Researcher: The target is a polymerase nucleotidyl transferase domain-containing protein from Lachnospiraceae.

Target sequence: MNEIVLNDEIIEKVKKETTEMVKAVMGKDLVKVVLYGSCARGNYTQDSDIDIALITDCDRLEVKKYNSRIAEISMKLAMKYFSIVNFVCLPYAEFNQKKSWYSYFRNIDSEGEVLYG

Starting nanobody: ELQLVESGGGLVQAGGSLTVSCAASGRTISNYHLAWSRQAPGKERELVAGILTDGVTFYADTVKGRFTISRDNAKNTLYLQMNSLKPEDTAMYYCAALTRRRIRESDELIYWGQGTQVTVSG

Folding the sequences together gives this model.
């Protein structure tokens, strides 16, 4: 059994390291990094995922060029912190257009913690 | 309990090729993110290549274009094809399986093999 379990200290380290790594990978295409889900709400459990939205200045087709680099980041974090980090990439224009009526985007917008941007 | 056993390591000349394998038992590998890591003497373990459950692959910059990760779910086996080997590729190679979510209290997040030695001379 691993001795590391999800807690506030792990979440803070993941927030910082994720932000550094995704900025390095995506550069100017990255508009915001948002923590959402149970870690942002503060009601996570030791088995919770860490949910990260990457708001981008490129469309859904173009953002796929980052898929392999994002997968690498996720796996590095999992091996270092024994935590599952889920990424979703959202085009900025689509996110802003839909957040008023699409509940998934609204939850990210209303409960999310902006880590960058 | 998922168990991982690497094989196929050995001594190879620089410029040569080698395939290492990771046979899984106890559970099927189809629901795990899979990876190869390596550790050279006096260095920290580094992630070499990975393959996610949806098929997305990645490679460390130092091996991109030379190494290929693949899996065979029917044989419950992960592979790493290593071409154009260099002396700096000399390391103990470990396979790893990462669960997407814990299902039972006895599940580990990460399962590791015991490793197979790859030595590149020249």
């Amino acid at each position: 059994m691993n001795e590391i379990v999800l807690n506030d200290e792990i979440i803070e380290k993941v927030k910082k390291e994720t932000t550094e790594m995704v900025k390095a990978v995506m550069g100017k295409d990255l508009v915001k990094v948002v923590l959402y889900g149970s870690c942002a709400r503060g009601n996570y459990t030791q088995d919770s995922d860490i949910d990260i939205a990457l708001i981008t200045d490129c469309d859904r087709l173009e953002v796929k060029k980052y898929n392999s680099r994002i997968a690498e980041i996720s796996m590095k974090l999992a091996m270092k912190y024994f935590s599952i980090v889920n990424f979703v990439c959202l085009p900025y224009a689509e996110f802003n257009q839909k957040k008023s009526w699409y509940s998934y985007f609204r939850n990210i917008d209303s409960e999310g913690e902006v880590l960058y941007g | 309990e998922l168990q991982l056993v690497e094989s196929g390591g050995g001594l190879v000349q620089a410029g040569g090729s080698l395939t290492v394998s990771c046979a899984a038992s106890g559970r099927t590998i189809s629901n795990y993110h899979l990876a190869w890591s390596r550790q050279a003497p006096g260095k920290e373990r580094e992630l070499v290549a990975g393959i996610l459950t949806d098929g997305v692959t990645f490679y460390a910059d130092t091996v991109k274009g030379r190494f290929t990760i693949s899996r065979d779910n029917a044989k419950n086996t992960l592979y790493l094809q290593m071409n154009s080997l260099k002396p700096e590729d000399t390391a103990m190679y470990y396979c790893a399986a990462l669960t997407r979510r814990r299902i039972r209290e006895s599940d580990e997040l990460i399962y590791w093999g015991q490793g197979t030695q790859v030595t590149v001379s020249g």

Modeller: All structures and binding outcomes here are computed predictions about the interface, and none has been measured experimentally.

Researcher: Numbering sequentially along each chain, the first round makes the nanobody swaps A35S, L52V and F58M. What happens?

Modeller: The variant is predicted to bind far more weakly. Originally, binder Phe58 in CDR2 lies against the target's helical Ser68, Ala71, Glu72 and Met75, while binder Leu52 meets Ala71 and binder Ala35 grazes Met75 and Met79. The variant cannot be placed reliably, perhaps because it offers this helix less nonpolar surface. The starting design remains the template, the best so far on which each round builds.

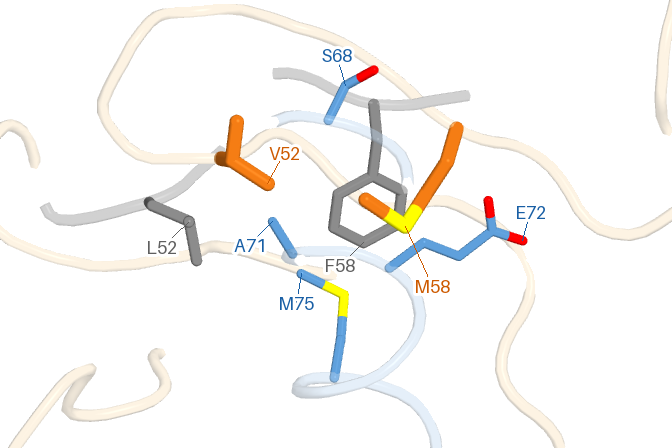
F58M and L52V beside target Ser68, Ala71, Glu72 and Met75, with old side chains gray, new ones orange and target residues blue. In every panel, a dashed line is a polar contact in that particular model; only those that persist from model to model count as bonds in the text.

Researcher: What about R102K and E108Y in CDR3?

Modeller: That design ranks worse. Lys102 keeps the arginine's salt bridge to target Asp47, and binder position 108 has no lasting contact before or after. The nanobody shifts, however: its Leu109 leaves target Phe82, its Trp112 reaches that ring, and its Ile110 trades target Met79 for Ala78. The contacts don't show which swap is responsible.

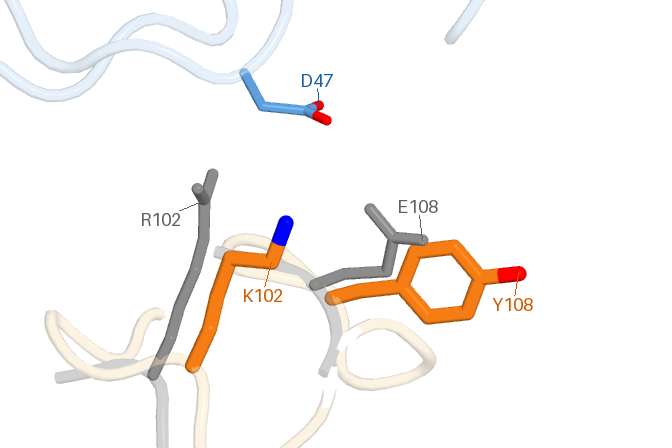
R102K and E108Y with target Asp47, the old binder overlaid on the new pose.

Researcher: How do L109F and I110L fare?

Modeller: Predicted affinity increases, and this becomes the template. Binder Leu109 touched Phe82 and Ile84 in a target loop; Phe109 keeps both and adds Ala78 and Ser83. Binder Leu110 preserves the contacts with target Met79 and Phe82. Elsewhere, binder His33 gains target Met75 and binder Leu98 gains target Ala78. The broader ring plausibly covers this mostly hydrophobic patch better, though neither swap is tested alone.

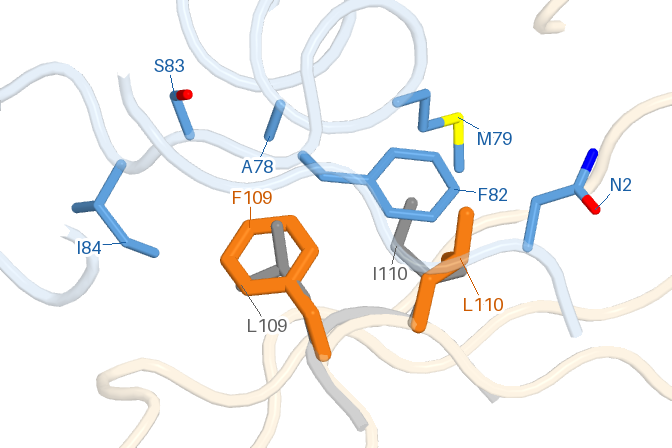
L109F and I110L with target Ala78, Met79, Phe82, Ser83 and Ile84.

Researcher: And L110G with Y111L?

Modeller: The result is a poorer predicted binder. Gly110 loses the leucine's hold on target Met79 and Phe82. Binder Leu111 reaches Phe82, which the tyrosine did not, but the pose moves and binder Phe109 lets go of target Ala78, Phe82 and Ser83. Glycine may both remove a hydrophobic contact and loosen the loop that presents the neighboring ring.

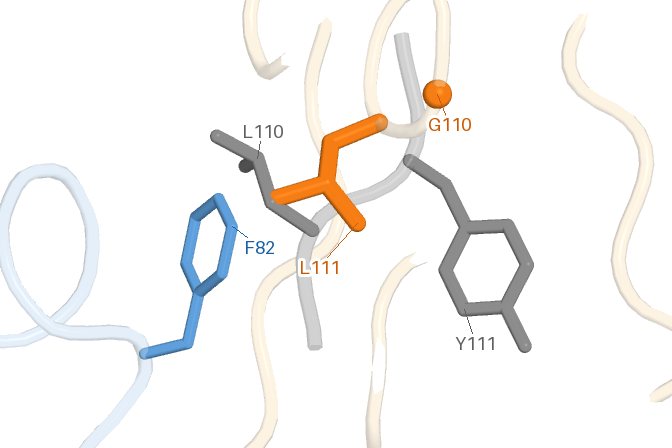
L110G and Y111L with target Phe82, the old binder overlaid on the new pose.

Researcher: What do F58Y and F109W do?

Modeller: Predicted affinity decreases sharply. The template's two phenylalanines cover separate target patches, one from Ser68 to Met75 and one from Ala78 to Ile84. Both replacements are aromatic, yet no dependable complex emerges. The added hydroxyl or the bulkier indole may not fit where phenylalanine does.

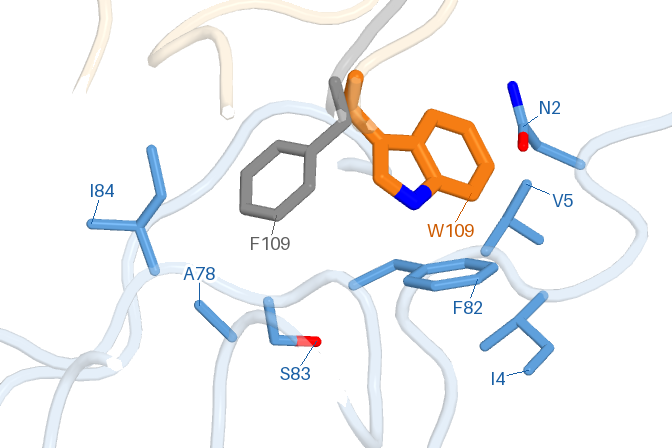
F109W with target residues including Asn2, Ala78, Phe82 and Ile84.

Researcher: Suppose F58Y comes with R100Q and D107I.

Modeller: It ranks far worse. The nanobody sits differently, and its Tyr58 retains only target Glu72 from the phenylalanine's patch. The CDR3 swaps also lose faint contacts, from binder Arg100 to target Ile84 and from binder Asp107 to target Glu3. F58Y is shared with the previous round, which casts suspicion on the hydroxyl without isolating it.

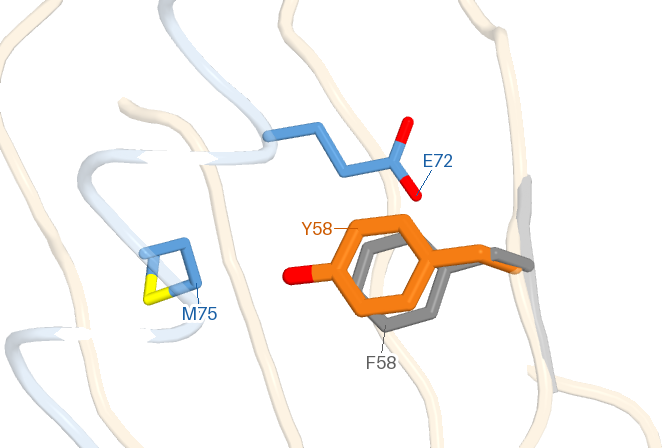
F58Y with target Glu72 and Met75, the old binder overlaid on the new pose.

Researcher: What comes of R100G and L110G?

Modeller: This pair is predicted to bind much more weakly. Binder Arg100 only brushed target Ile84, whereas binder Leu110 rested on target Met79 and Phe82. The variant has no trustworthy placement. As before, stripping the leucine probably costs hydrophobic contact, and a second glycine could make CDR3 floppier still.

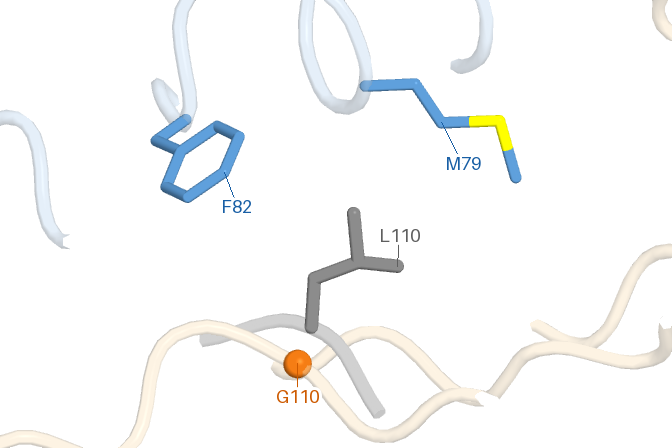
L110G with target Met79 and Phe82, the variant overlaid on the earlier pose.

Researcher: How about H33M, R101Y and E108D?

Modeller: They give a better predicted binder, and all three enter the template. In CDR1, Met33 leans on target Met75 as histidine did, and its flexible, nonpolar chain may suit that partner better. Binder Glu108 only skimmed target Met1, but the shorter Asp108 touches and hydrogen-bonds to target Asn2. Binder position 101 stays unengaged. The gain could come from either contacting swap, or both.

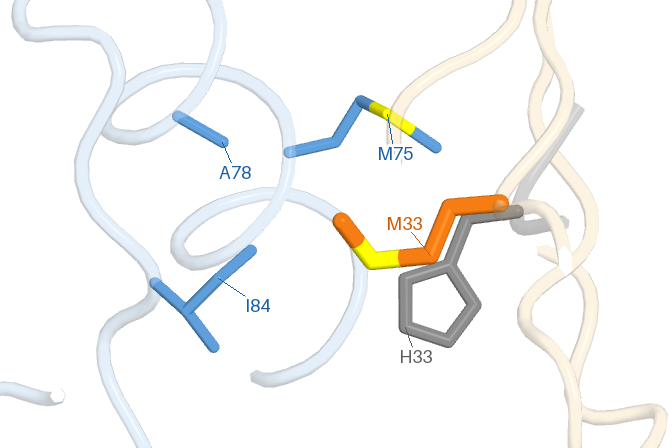
H33M with target Met75, Ala78 and Ile84.

Researcher: Then M33D, G50W and R102H?

Modeller: Predicted affinity decreases greatly. In the template, binder Met33 contacts target Met75, binder Gly50 just reaches it, and binder Arg102 pairs with target Asp47. No credible pose remains to inspect. Aspartate would put a charge against a nonpolar side chain, and tryptophan may crowd a place where glycine left room.

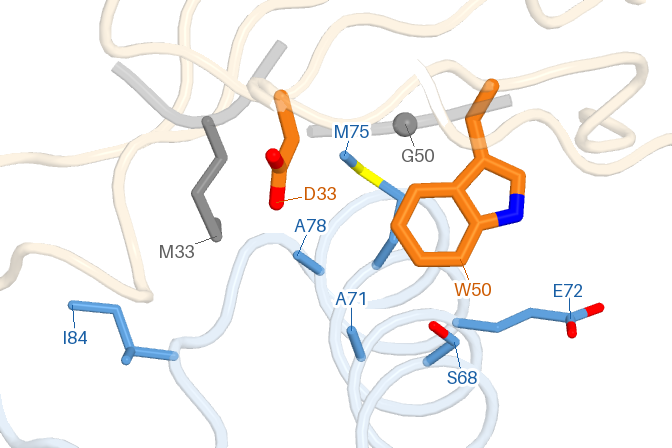
M33D and G50W with target residues including Ala71, Glu72, Met75 and Ala78.

Researcher: Where do L98T and D108R lead?

Modeller: To a far poorer predicted binder. Leu98 in CDR3 nestles against target Met75, Ala78 and Met79, whereas the smaller, more polar threonine hardly reaches the first two and misses Met79. Binder Arg108 also gives up the aspartate's hydrogen bond to target Asn2. Both losses plausibly contribute.

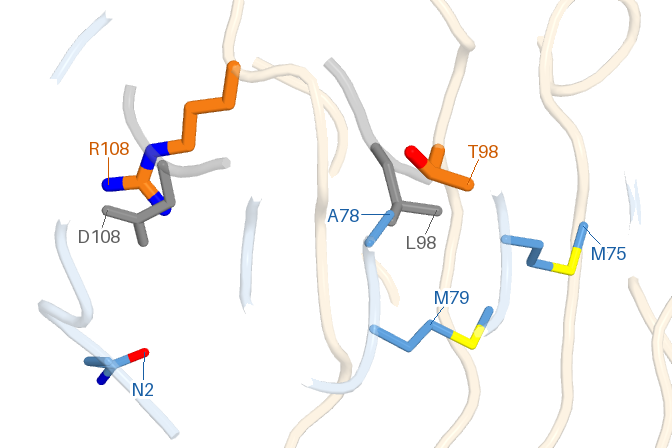
L98T and D108R with target Asn2, Met75, Ala78 and Met79.

Researcher: What is the effect of Y59F and F109Y?

Modeller: The design ranks much worse. Binder Phe109 covered target Ala78, Phe82, Ser83 and Ile84, with a backbone hydrogen bond to Asn2; the tyrosine keeps only Ile84. Binder position 59 loses a glancing contact with target Glu72. As the nanobody slides, its Thr57 also loses a backbone hydrogen bond to target Ser68. A hydroxyl at 109 may be costly to bury in that greasy patch.

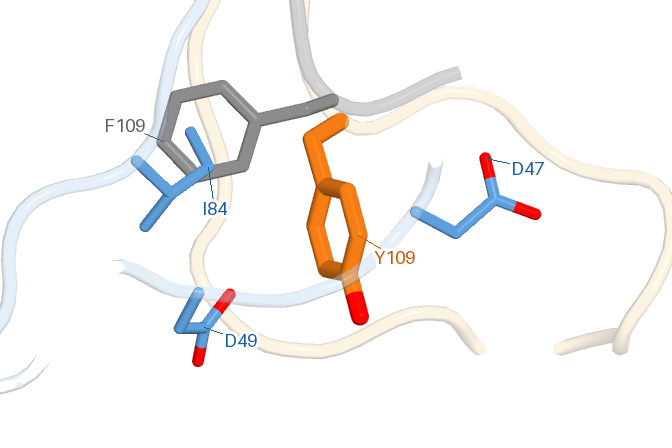
F109Y with target Asp47, Asp49 and Ile84, the old binder overlaid on the new pose.

Researcher: And Y101R with R102G?

Modeller: This variant is predicted to bind more tightly and becomes the template. Binder Gly102 gives up the salt bridge to target Asp47, and the restored Arg101 only grazes that aspartate, where tyrosine had no stable contact. These contacts don't explain the gain, but they suggest that the salt bridge is dispensable.

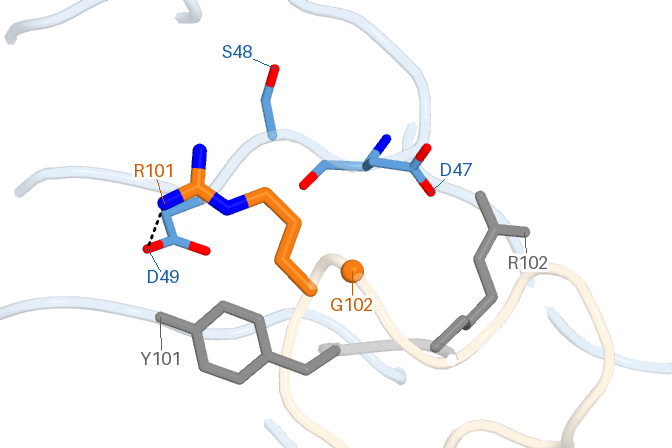
Y101R and R102G with target Asp47, Ser48 and Asp49, the old binder overlaid on the new pose.

Researcher: What happens with V56Q, R104W and D108N?

Modeller: The combination ranks far worse. The nanobody adopts another pose, in which its Trp104, replacing an unengaged arginine, lies against target Leu54, Val63, Ile70, Phe87, Val88 and Cys89 and hydrogen-bonds to Asn67. Binder Gln56 exchanges valine's packing against target Asn67 and Ala71 for a hydrogen bond to Ser68. Binder position 108 goes from brushing target Met1 to bonding with Asn86. Plentiful new contacts in a different arrangement need not make a better interface.

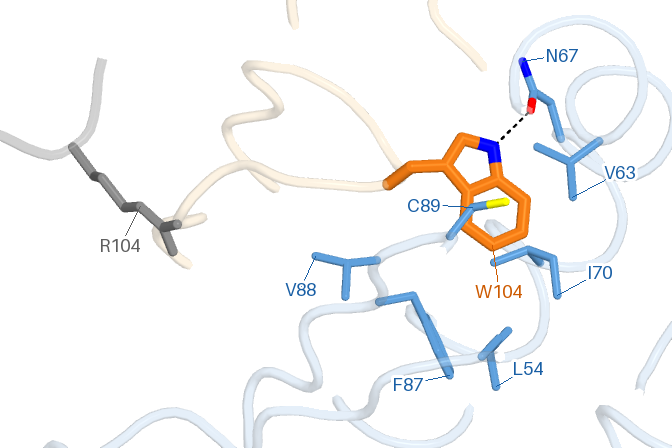
R104W with target residues including Leu54, Val63, Ile70 and Phe87, the old binder overlaid on the new pose.

Researcher: How do A35W and T57N compare with the template?

Modeller: They make a much poorer predicted binder. Ala35 in CDR1 sits against target Met75, and binder Thr57 has the backbone hydrogen bond to target Ser68. The variant's placement is uncertain. Where a methyl group already reaches the target, tryptophan probably lacks room, though asparagine could also disturb CDR2.

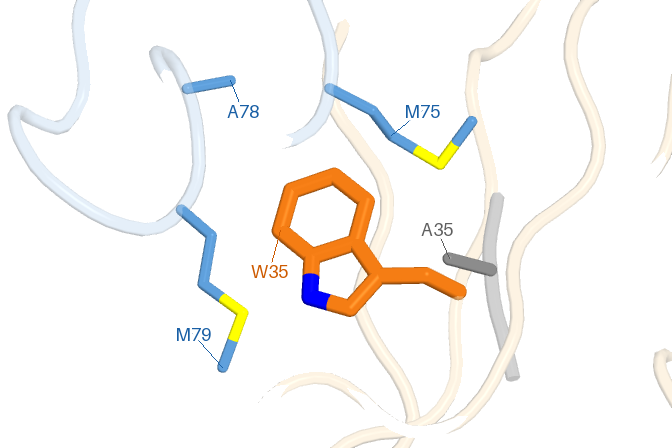
A35W with target Met75, Ala78 and Met79.

Researcher: What about F58V and F109Y?

Modeller: Predicted affinity decreases steeply. The template's rings rest on the helix around target Ala71 and the loop around target Phe82, and without them no convincing complex forms. Short, branched valine is unlikely to span the helical patch, and tyrosine again brings a polar group to the other.

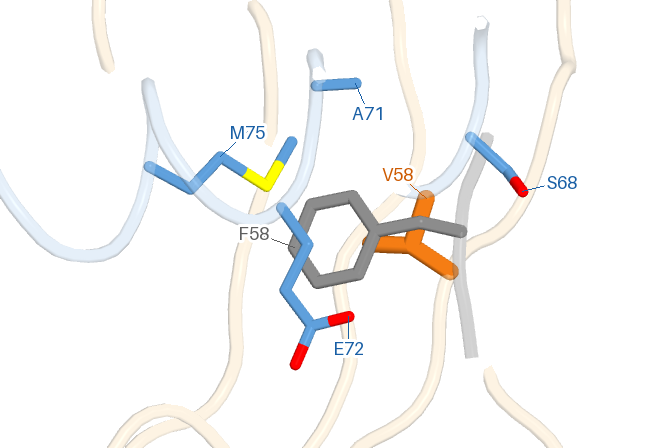
F58V with target Ser68, Ala71, Glu72 and Met75.

Researcher: And if F109Y is paired with F58R?

Modeller: That is predicted to bind far more weakly than the template. Arginine could in principle pair with target Glu72, but there is no reliable pose to support this. It may be a poor substitute for a flat nonpolar ring over target Ala71 and Met75, although the recurring F109Y could also account for the result.

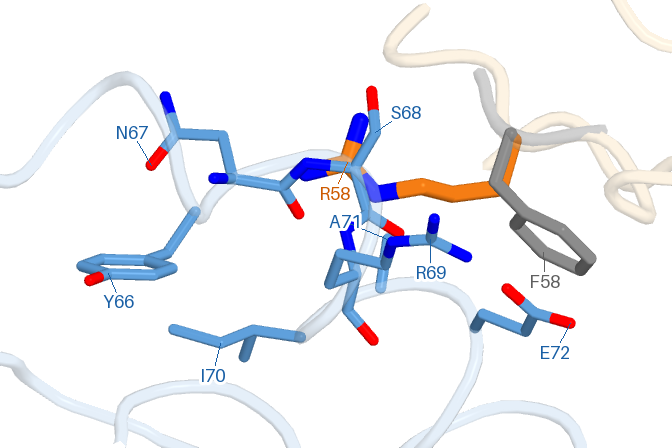
F58R with target Tyr66 through Glu72, the variant overlaid on the earlier pose.

Researcher: What do L98Y, R104K and F109I give?

Modeller: A design that ranks far worse. In a changed pose, binder Tyr98 meets target Ser74 and Met75, abandoning leucine's contacts with Ala78 and Met79. Binder Ile109 keeps none of the phenylalanine's contacts, and position 104 remains idle. Hydrophobicity alone seems insufficient here, with size and shape probably mattering too.

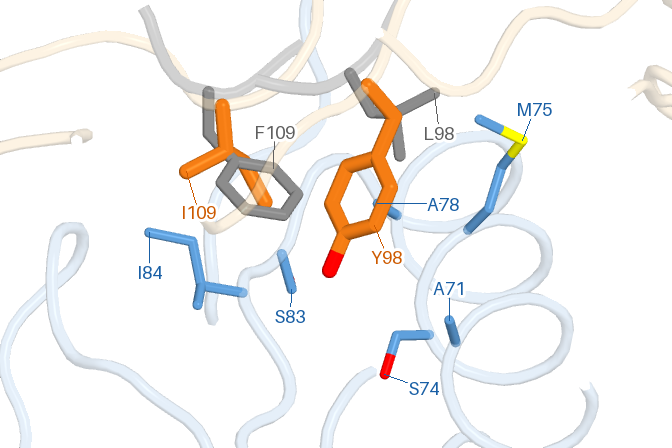
L98Y and F109I with target Ser74, Met75, Ala78 and Ile84, the old binder overlaid on the new pose.

Researcher: How does F58K with L98V turn out?

Modeller: It is a far poorer predicted binder. The template's Phe58 and Leu98 both touch target Met75 and between them cover the helix from Ser68 to Met79. The variant finds no well-defined position, possibly because lysine adds charge at one end while valine shortens the reach at the other.

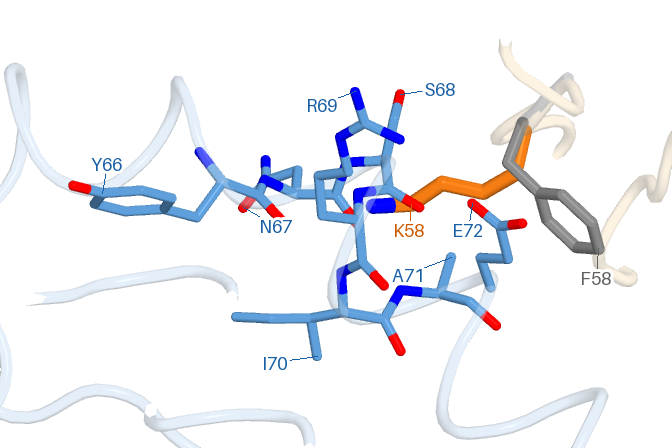
F58K with target Tyr66 through Glu72, the variant overlaid on the earlier pose.

Researcher: And F58M with Y59F?

Modeller: Predicted affinity decreases by a large margin. Binder Met58 holds target Glu72 and Met75 but loses Ser68 and Ala71, and binder Phe59 lacks tyrosine's light touch on Glu72. The pose drifts: binder Ala35 gains target Met79, but binder Val56 leaves target Ala71 and binder Leu98 leaves target Met75. Methionine appears to replace only part of the ring's surface, and the template stands.

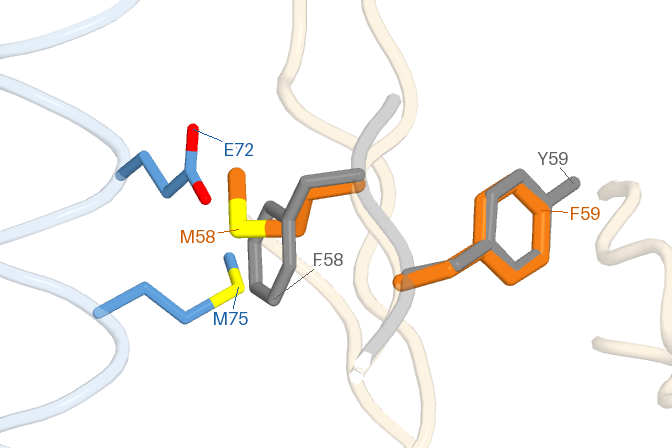
F58M and Y59F with target Glu72 and Met75, the old binder overlaid on the new pose.

Researcher: Which design is best overall?

Modeller: The one carrying H33M, R102G, E108D, L109F and I110L. It ranks far better than the start, and its interface is predicted with confidence.

Final sequence: ELQLVESGGGLVQAGGSLTVSCAASGRTISNYMLAWSRQAPGKERELVAGILTDGVTFYADTVKGRFTISRDNAKNTLYLQMNSLKPEDTAMYYCAALTRRGIRESDDFLYWGQGTQVTVSG

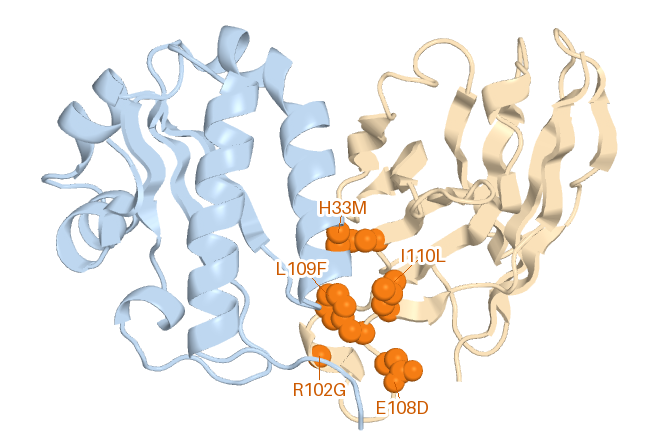
The whole final complex, with the target pale blue, the binder pale orange and side chains that differ from the start as orange spheres.

Researcher: So what does this target want from a binder?

Modeller: The predictions favor closely fitted nonpolar side chains along the target's helix from Asn67 to Met79 and its adjoining Phe82 to Ile84 loop. Binder Phe58 and Phe109 cover the two ends, with Leu98 between them. The binder's Met33, small Ala35 and framework Leu47 surround target Met75, its Trp112 meets target Met79, and its Leu110 meets target Phe82. In CDR2, Leu52 and Val56 cover target Ala71, while Thr57 makes a backbone hydrogen bond to target Ser68. Binder Asp61 forms a salt bridge with target Arg69, but one to target Asp47 appears unnecessary.

They disfavor replacing either phenylalanine, even with tyrosine, as well as resizing Leu98, putting glycine at 110, or adding charge at 33 or bulk at 35 and 50. Because the swaps always come in groups, each of these preferences is an inference.